Side-chain changes in a minibinder modelled against a Gfo/Idh/MocA-like oxidoreductase

The target was a Gfo/Idh/MocA-like oxidoreductase N-terminal domain-containing protein from Acidobacteriota, possibly represented here by a single domain: MTNAKFSDSNLSLVVFHLSFLVPRRSKRLPAMDKVRVGVVGVGALGYHHARVYAALPQAKLVGVADKVPGRAEQIALPLETVGYTDYRQLFGKVDAVSIATPTTLHGEIGEQFLDEGVHVLVEKPIADSLEEADRLIRAASRNRKILQVGHLERFNPAVRAVRTIVQRPRFIEAHRMGLFSPRSLDIDVILDLMIHDLDIISLLVPSQPSRIHAVGIPILSKRIDIANARIDFEDGCVANITASRVSMEKIRKLRMFHAQQYVSLDYSKQEVAVFGLKPSMEGNFPEIVSRRISPPRLEPIEQEIRAFLAAGCGTGPVECTGDEGKRALDLGLRILAQAKQAQALECKGVEGWRSGGAEGQNDK

The starting design was a minibinder of 70 residues: SDDEELEKAMRAMEKIMRELEDSDDDDNDFKLAELFIKFFGAFENFEWNPEHWEEIFDVADKLFDKLERR

Here is the predicted structure of the unmutated complex.
């Protein structure tokens, strides 16, 4: 609710002007108004959740949990919080929690916190199956608690700008290309990288998929390392999505045609380019429009966490619901299934020539 | 046919690129607008074509760069 009007390039200017027009309160917020928070799973991404919570004045980071011996304590010390080896030690101590564990644990851990009356921010993908996604959604509903999914590109200011510009896109191309990293070899590129673009495309295209075609290739790992998917939507939109972790350079772009305009979004630069035609008034010749939108840069994970805390306090909407996270997962799983099916058909054509070809393991 | 609509879009694009290269002012805005109408109009009947999909988006990026310089 309150976040929608601050999604454009003027966000920092609006905040700045409001600060000058309405003097900041010099009084401290009451200490008991802080939301008690924790983080479960403090690898690289969970560390960033903990770091952001520790820096936010509206939150008190009560503790972090990780089953790896020593890790929680190591992360906790510089953040001046407590490290636990068992996430259940946070029960009764927190009002809200971030879950950045391996995906296979999202459903179990998330449900337990929701049943303990704790708001949950769960990292993407929401779960490793639609059944486990439903487990989380039902737990949030029965306990009347917030469930937010960590699709952080929704908080990219360039994405917010595109959402105010694009209506009913006709053609979409997404490229999410990165360098090889040995740390990501336990998950297919579809659920690790492509799912970011699937979430944003689902926001821009309110129509259902009617046809999916996908291919995926393991190159340097046992999992799919490069994939392409075409999604035909019922309203006539066609999206072509490529994700790779075996590319020579990093590219994170979404390009689309809508109406008589071209829109290009660069996630990394947080910039939008627009050109095309718009009708002039009273039936004159259409005008050529061309503009670059460079919103103030923001750290998307900080914005994601702020939105989560606002939703938990009833001062803002859930910006990525469990149902929205489930929709992105459903697309990802359907694409992955299609890509594996295509691999099996190719393997039949060359049986006896392939050694060690394995069907990709879904995310873990 | 689908190939016919794609060729129309690509021909319109080539003309737009030439007009932008040959002129460094906006005297030709009406002519350019007509070419843009042809280019975007082709997309209303265009079906997905893997042979030219990437090319259309890449040329659109080049068009933006030229328009930004005006």
């Amino acid at each position: 609710m309150t976040n929608a009007k601050f999604s454009d390039s003027n966000l920092s200017l609006v905040v700045f002007h409001l600060s000058f027009l309405v003097p900041r309160r010099s009084k401290r917020l009451p200490a008991m108004d802080k939301v008690r928070v924790g983080v479960v799973g403090v690898g690289a991404l969970g560390y960033h959740h903990a770091r952001v919570y520790a820096a936010l004045p509206q939150a008190k980071l009560v503790g972090v949990a990780d089953k790896v011996p020593g890790r929680a304590e190591q992360i906790a010390l510089p953040l001046e919080t407590v490290g636990y080896t068992d996430y259940r030690q946070l029960f009764g101590k927190v009002d809200a929690v971030s879950i950045a564990t391996p995906t296979t644990l999202h459903g179990e851990i998330g449900e337990q916190f929701l049943d303990e009356g704790v708001h949950v921010l769960v990292e993407k993908p929401i779960a490793d199956s639609l059944e486990e996604a439903d487990r989380l959604i039902r737990a949030a509903s029965r306990n009347r608690k917030i469930l937010q999914v960590g699709h952080l590109e929704r908080f990219n200011p360039a994405v917010r700008a595109v959402r105010t510009i694009v209506q009913r896109p006709r053609f979409i191309e997404a490229h999410r290309m990165g360098l090889f990293s040995p740390r990501s070899l336990d998950i297919d590129v579809i659920l690790d990288l492509m799912i970011h673009d699937l979430d944003i495309i689902s926001l821009l295209v309110p129509s259902q998929p009617s046809r999916i075609h996908a291919v995926g290739i393991p190159i340097l790992s046992k999992r799919i390392d490069i994939a392409n998917a075409r999604i035909d939507f019922e309203d006539g939109c066609v999206a072509n999505i490529t994700a790779s972790r075996v590319s020579m350079e990093k590219i994170r772009k979404l390009r689309m045609f809508h109406a008589q305009q071209y829109v290009s979004l660069d996630y990394s630069k947080q910039e939008v380019a627009v050109f095309g035609l718009k009708p002039s008034m009273e039936g004159n010749f259409p005008e050529i429009v061309s503009r670059r939108i460079s919103p103030p840069r923001l750290e998307p994970i900080e914005q994601e966490i702020r939105a989560f805390l606002a939703a938990g306090c009833g001062t803002g909407p859930v910006e990525c619901t469990g149902d929205e996270g489930k929709r992105a997962l459903d697309l990802g799983l359907r694409i992955l299934a299609q890509a594996k099916q295509a691999q099996a058909l190719e393997c039949k054509g060359v049986e006896g020539w392939r050694s060690g070809g394995a069907e990709g393991q879904n995310d873990k | 046919s689908d190939d016919e609509e794609l060729e129309k879009a690509m021909r319109a694009m080539e003309k737009i690129m030439r007009e932008l290269e040959d002129s460094d002012d906006d005297d030709n805005d009406f002519k350019l607008a007509e070419l843009f109408i042809k280019f975007f109009g082709a997309f209303e009947n265009f079906e997905w074509n893997p042979e030219h999909w990437e090319e259309i988006f890449d040329v659109a990026d080049k068009l933006f760069d030229k328009l930004e310089r005006r």

The site lay mainly on strands of the target. It included the aromatic residues F171, F257, Y262 and F275, the charged residues R170, E173, R255 and R292, and a loop bearing F285, P286 and I288. The binder met it with helix 2, helix 3 and the loop between them. All structures and binding effects described here were computed, and none of the binders was made or assayed. Each trial was compared with the parent sequence, meaning the best design up to that point.

In trial 1, F43->L in helix 2 was predicted to be helpful. The phenylalanine had rested against target F171 and F257, whereas the leucine touched only F257, and binder A33 gained a contact with target I288. A smaller hydrophobic side chain may have let the helix settle more comfortably against these rings, although the contacts alone did not establish this. The change was carried forward.

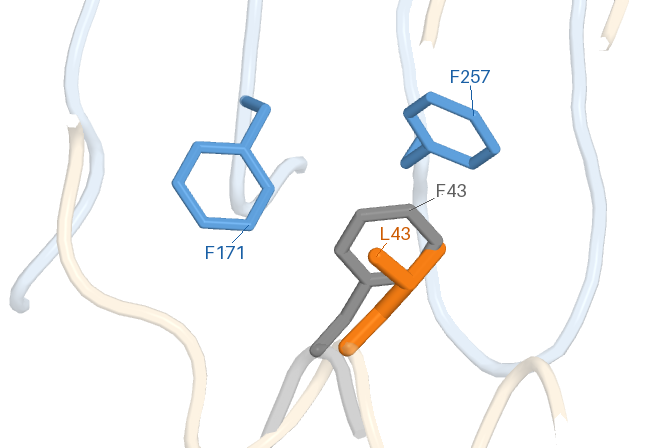
F43->L beside target F171 and F257, with the old side chain in gray, the new one in orange and target residues in blue, as in all close-ups. In every panel, a dashed line is a polar contact in that particular model; the text goes by what most predictions agree on, which may be fewer bonds.

Trial 2, A33->I in helix 2, gave a predicted binder about equal to the parent sequence. The isoleucine kept the alanine's contact with target I288 and also reached P286. Elsewhere, binder W48 gained target N240 and binder W53 lost V238. There seemed to be room for a larger hydrophobic group beside this target loop, but little reward for filling it. Alanine was retained.

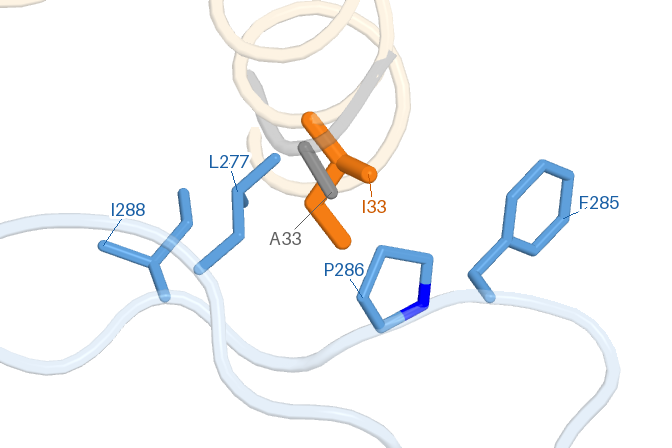
A33->I with target L277, F285, P286 and I288.

In trial 3, F57->A in helix 3 was expected to hurt severely. The phenylalanine had lain among target F171, I172, E173, R255, M256, F257 and Y262, with a backbone hydrogen bond to R255. The alanine variant could not be placed reliably on the target, so its contacts were unknown. Replacing so central a ring with a methyl group probably removed much of the hydrophobic packing between the proteins. The change was discarded.

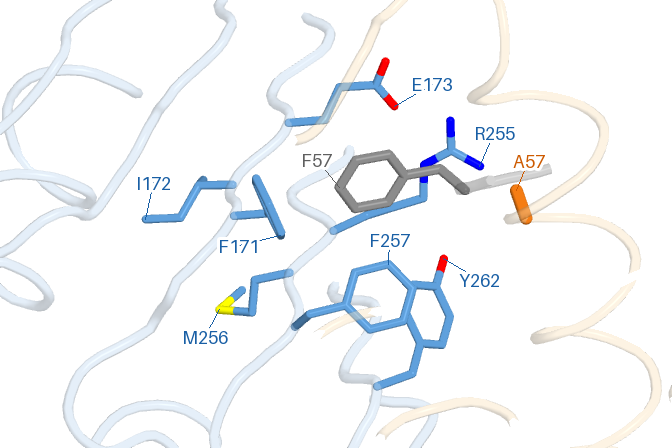
F57->A, laid onto the parent's pose, with target F171, E173, R255, F257 and Y262.

Trial 4, L67->Y near the end of helix 3, produced a better predicted binder. The tyrosine preserved the leucine's contacts with target F275 and S290 and extended to I288. Binder F36 gained target G276, binder L43 reached F171, and binder E68 formed a hydrogen bond to S290. In exchange, binder F57 lost its contact with Y262 and its backbone hydrogen bond to R255, and binder A60 lost F275. An aromatic ring with a polar tip plausibly suited this mix of hydrophobic and polar neighbours. The parent sequence now carried F43->L + L67->Y.

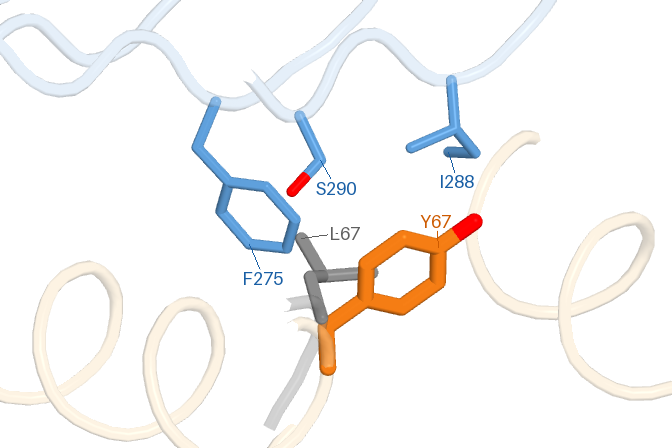
L67->Y with target F275, I288 and S290.

F46->H, made in the binder's connecting loop in trial 5, was predicted to be harmful. The phenylalanine had leaned on target F171 while its backbone hydrogen-bonded to R170; the histidine only grazed R170. Binder W53 also lost its contact with target I172 and its hydrogen bond to E173, and binder A60 lost F257. Binder F57 regained Y262 and binder D65 formed a salt bridge with R292, but these did not compensate. The smaller, more polar ring was probably a weaker partner for F171, and it was not adopted.

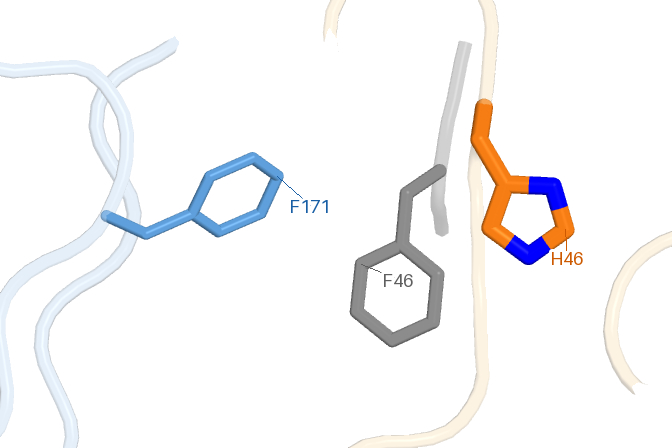
F46->H beside target F171.

In trial 6, L43->I yielded a poorer predicted binder. Both side chains touched target F171 and F257, and the only contact lost was between binder F36 and target I288, so the contacts offered little explanation. Isoleucine branches closer to the backbone than leucine and is somewhat less favourable in a helix. Since leucine had also outperformed phenylalanine, shape appeared to matter here in addition to hydrophobicity. Leucine stayed.

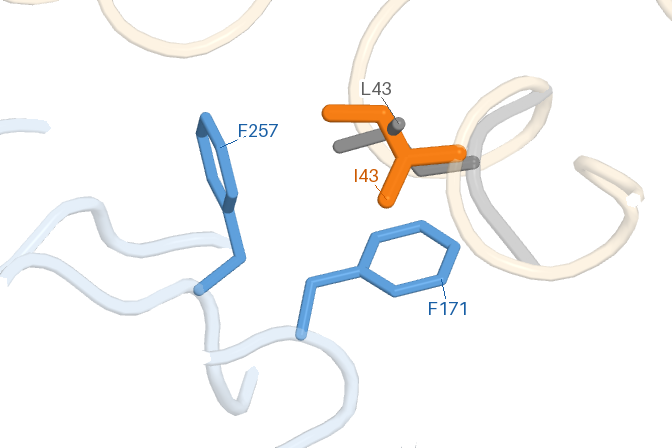
L43->I with target F171 and F257.

Trial 7 introduced E44->I in helix 2, which was expected to hurt badly. The glutamate had made only a glancing contact with target R170, yet the variant had no dependable modelled position on the target. So light a contact did not account for the result. The acidic side chain may have supported the binder's own structure or provided a general attraction to the arginine. The change was rejected.

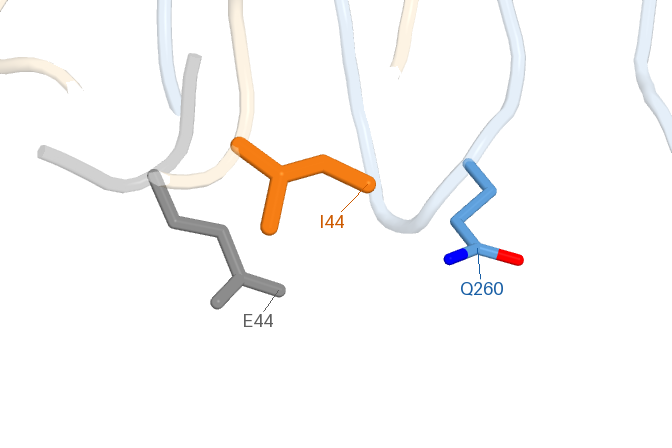
E44->I near target Q260.

In trial 8, F39->R in helix 2 gave a much poorer predicted binder. The phenylalanine had sat against target F257, and with arginine the arrangement of the complex became uncertain. F257 was also contacted by binder F40, L43 and F57, so the change probably pushed a charge into a hydrophobic cluster where it would be poorly solvated. Phenylalanine was kept.

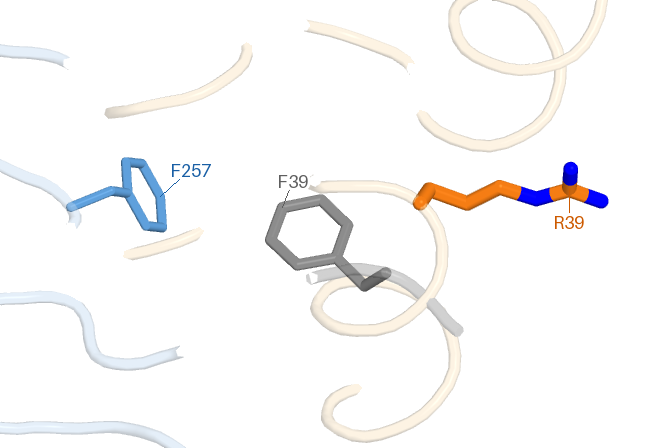
F39->R beside target F257.

L63->R in helix 3, examined in trial 9, was predicted to be very harmful. The leucine had touched target F275, while the arginine variant gave no trustworthy model of the complex. A long, charged side chain was presumably ill suited to this aromatic surface, and it may also have disturbed packing between the binder's helices. The parent sequence was unchanged.

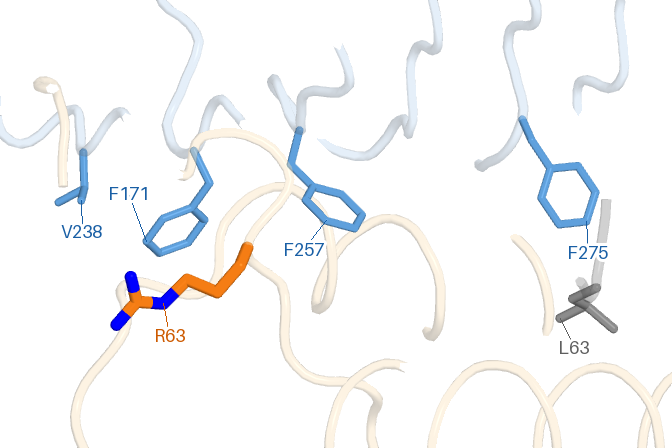
L63->R, laid onto the parent's pose, with target F171, V238, F257 and F275.

Trial 10, E68->I at the end of helix 3, was expected to hurt greatly. The glutamate had hydrogen-bonded to target S290 in the parent sequence, and in the starting design it had formed a salt bridge with R292. No reliable placement emerged for the variant. Isoleucine could supply neither interaction, which suggested a need for a polar residue here, although the size of the effect was not fully explained. The change was dropped.

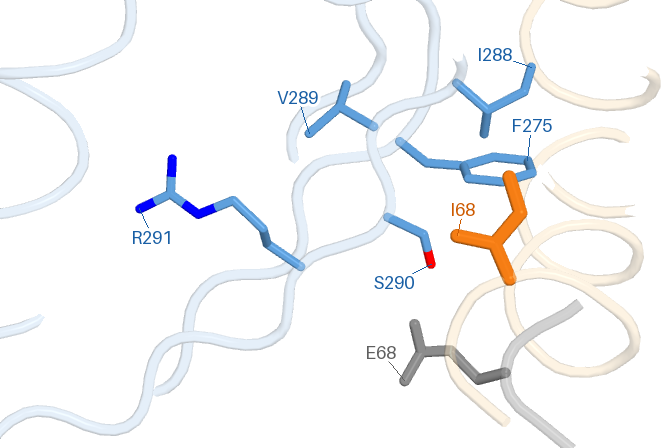
E68->I, laid onto the parent's pose, with target F275, I288, V289, S290 and R291.

In trial 11, A60->M in helix 3 was predicted to be helpful. The alanine had touched target F257 and Y262; the methionine kept both and also reached F275, with no contacts altered elsewhere. Its flexible, nonpolar side chain probably filled space left open among these aromatic rings. The parent sequence became F43->L + L67->Y + A60->M.

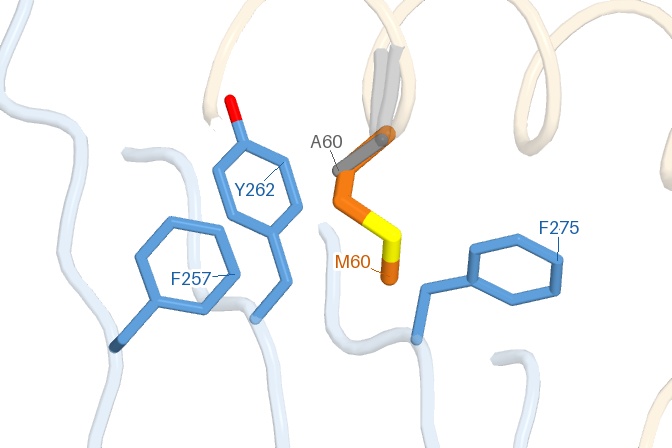
A60->M with target F257, Y262 and F275.

Trial 12, E54->S in helix 3, resulted in a poorer predicted binder. The glutamate had formed a salt bridge with target R255 while lying close to the similarly charged E173. Serine removed both the attraction and the repulsion and hydrogen-bonded to E173, while binder W53 lost its own hydrogen bond to that residue. New salt bridges joined binder D61 to target K253 and binder D65 to R292. On balance, the glutamate's pairing with R255 seemed worth the nearby repulsion, and it was retained.

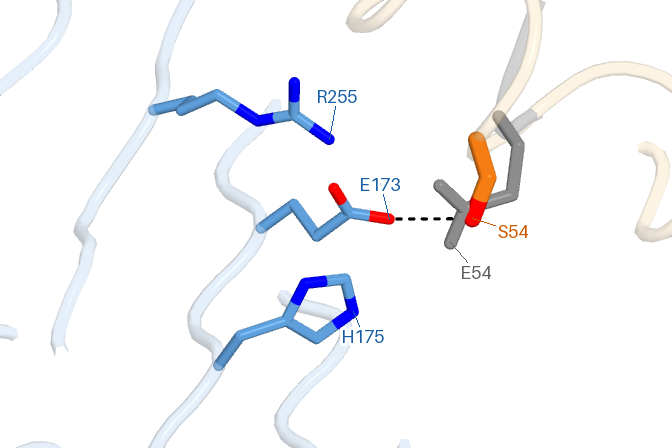
E54->S with target E173, H175 and R255.

E34->R in helix 2, the change in trial 13, was predicted to be harmless but no improvement. Glutamate and arginine both lay against target F285, and no other contact changed. The indifference to charge reversal suggested a partly exposed position whose charged tip had no specific partner. The parent sequence stood.

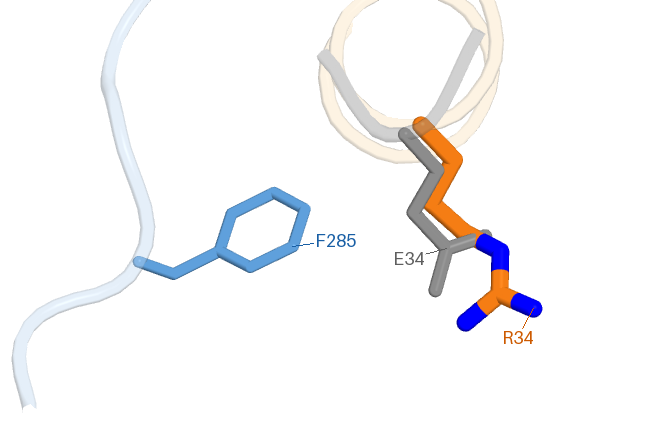
E34->R beside target F285.

Trial 14 applied F57->A to the parent sequence that now included Y67 and M60, and the change was expected to hurt, though less than in trial 3. This time the variant could be placed on the target. The alanine touched target R255 and Y262 but lacked the ring's contacts with F171, E173 and F257. Binder F46 lost F171, and binder W53 lost V238 and its hydrogen bond to E173, while binder F64 gained S290 and binder D65 paired with R292. The intervening changes may together have helped hold the complex in place, but they did not replace the ring. Phenylalanine was kept.

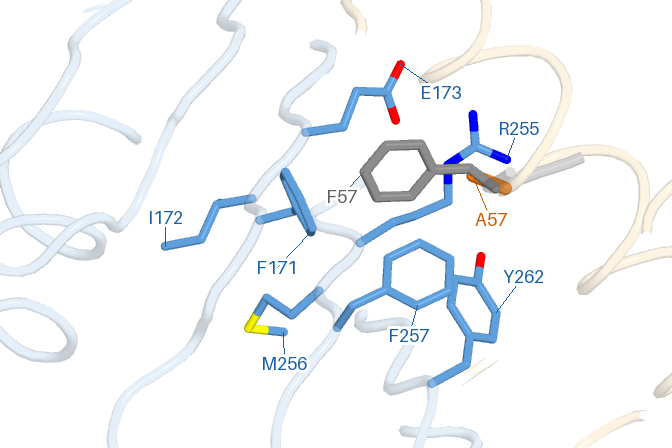
F57->A with target F171, E173, R255, F257 and Y262.

In trial 15, F40->D in helix 2 was predicted to be harmful. The phenylalanine had spanned target F257, Q260, Q261 and G276, of which the aspartate touched only Q260. The helix also appeared to shift: binder A33 and E34 lost target F285 and binder I37 lost P286, while binder D29, A33 and F36 gained I288, P286 and F257, respectively. A short, charged side chain probably could not cover the surface occupied by the ring. The change was not kept.

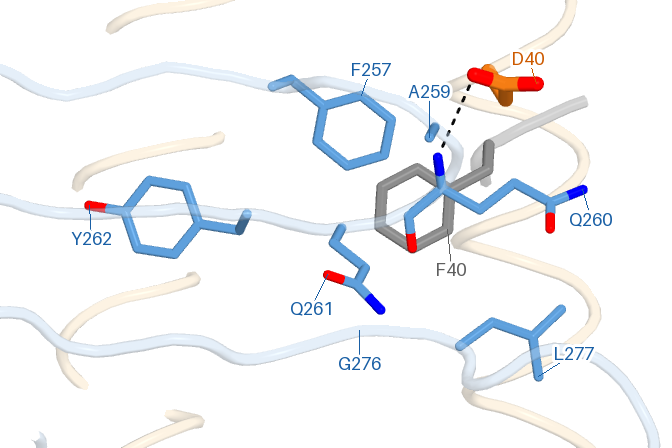
F40->D with target F257, Q260, Q261 and G276.

The best design overall carried F43->L + A60->M + L67->Y. It was a far better predicted binder than the starting design, and its interface was modelled with confidence. Its sequence was: SDDEELEKAMRAMEKIMRELEDSDDDDNDFKLAELFIKFFGALENFEWNPEHWEEIFDVMDKLFDKYERR

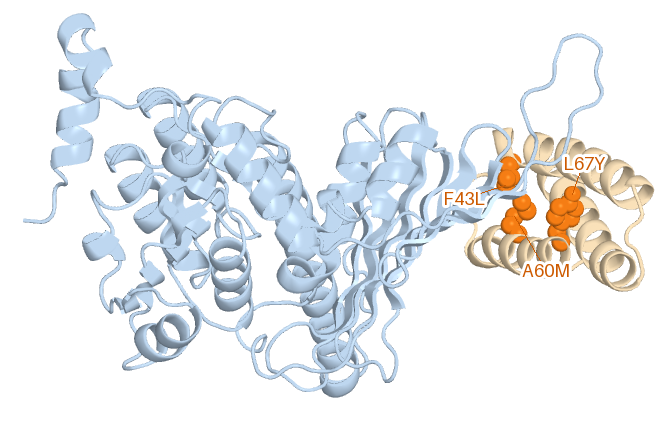
The final complex, with the target in pale blue, the binder in pale orange and the side chains that differ from the start as orange spheres.

Overall, the predictions favoured a binder that covered target F171, F257, Y262 and F275 with well-fitted hydrophobic side chains. They favoured phenylalanine over the alternatives tried at binder positions 39, 40, 46 and 57, leucine at 43 and 63, methionine at 60, and tyrosine at 67, where it reached target I288. Binder W48, W53, F36 and F64 also made extensive contacts, and binder D58 and D61 paired with target R255, but none of these was varied. Among the polar positions, glutamate was favoured at 54 beside R255, at 68 beside S290 and, for less clear reasons, at 44. Binder positions 33 and 34, facing the target's loop, tolerated the changes tried without gain. The predictions argued against placing charges on the aromatic surface, shrinking F57, making the ring at 46 more polar, and substituting isoleucine at 43, 44 or 68.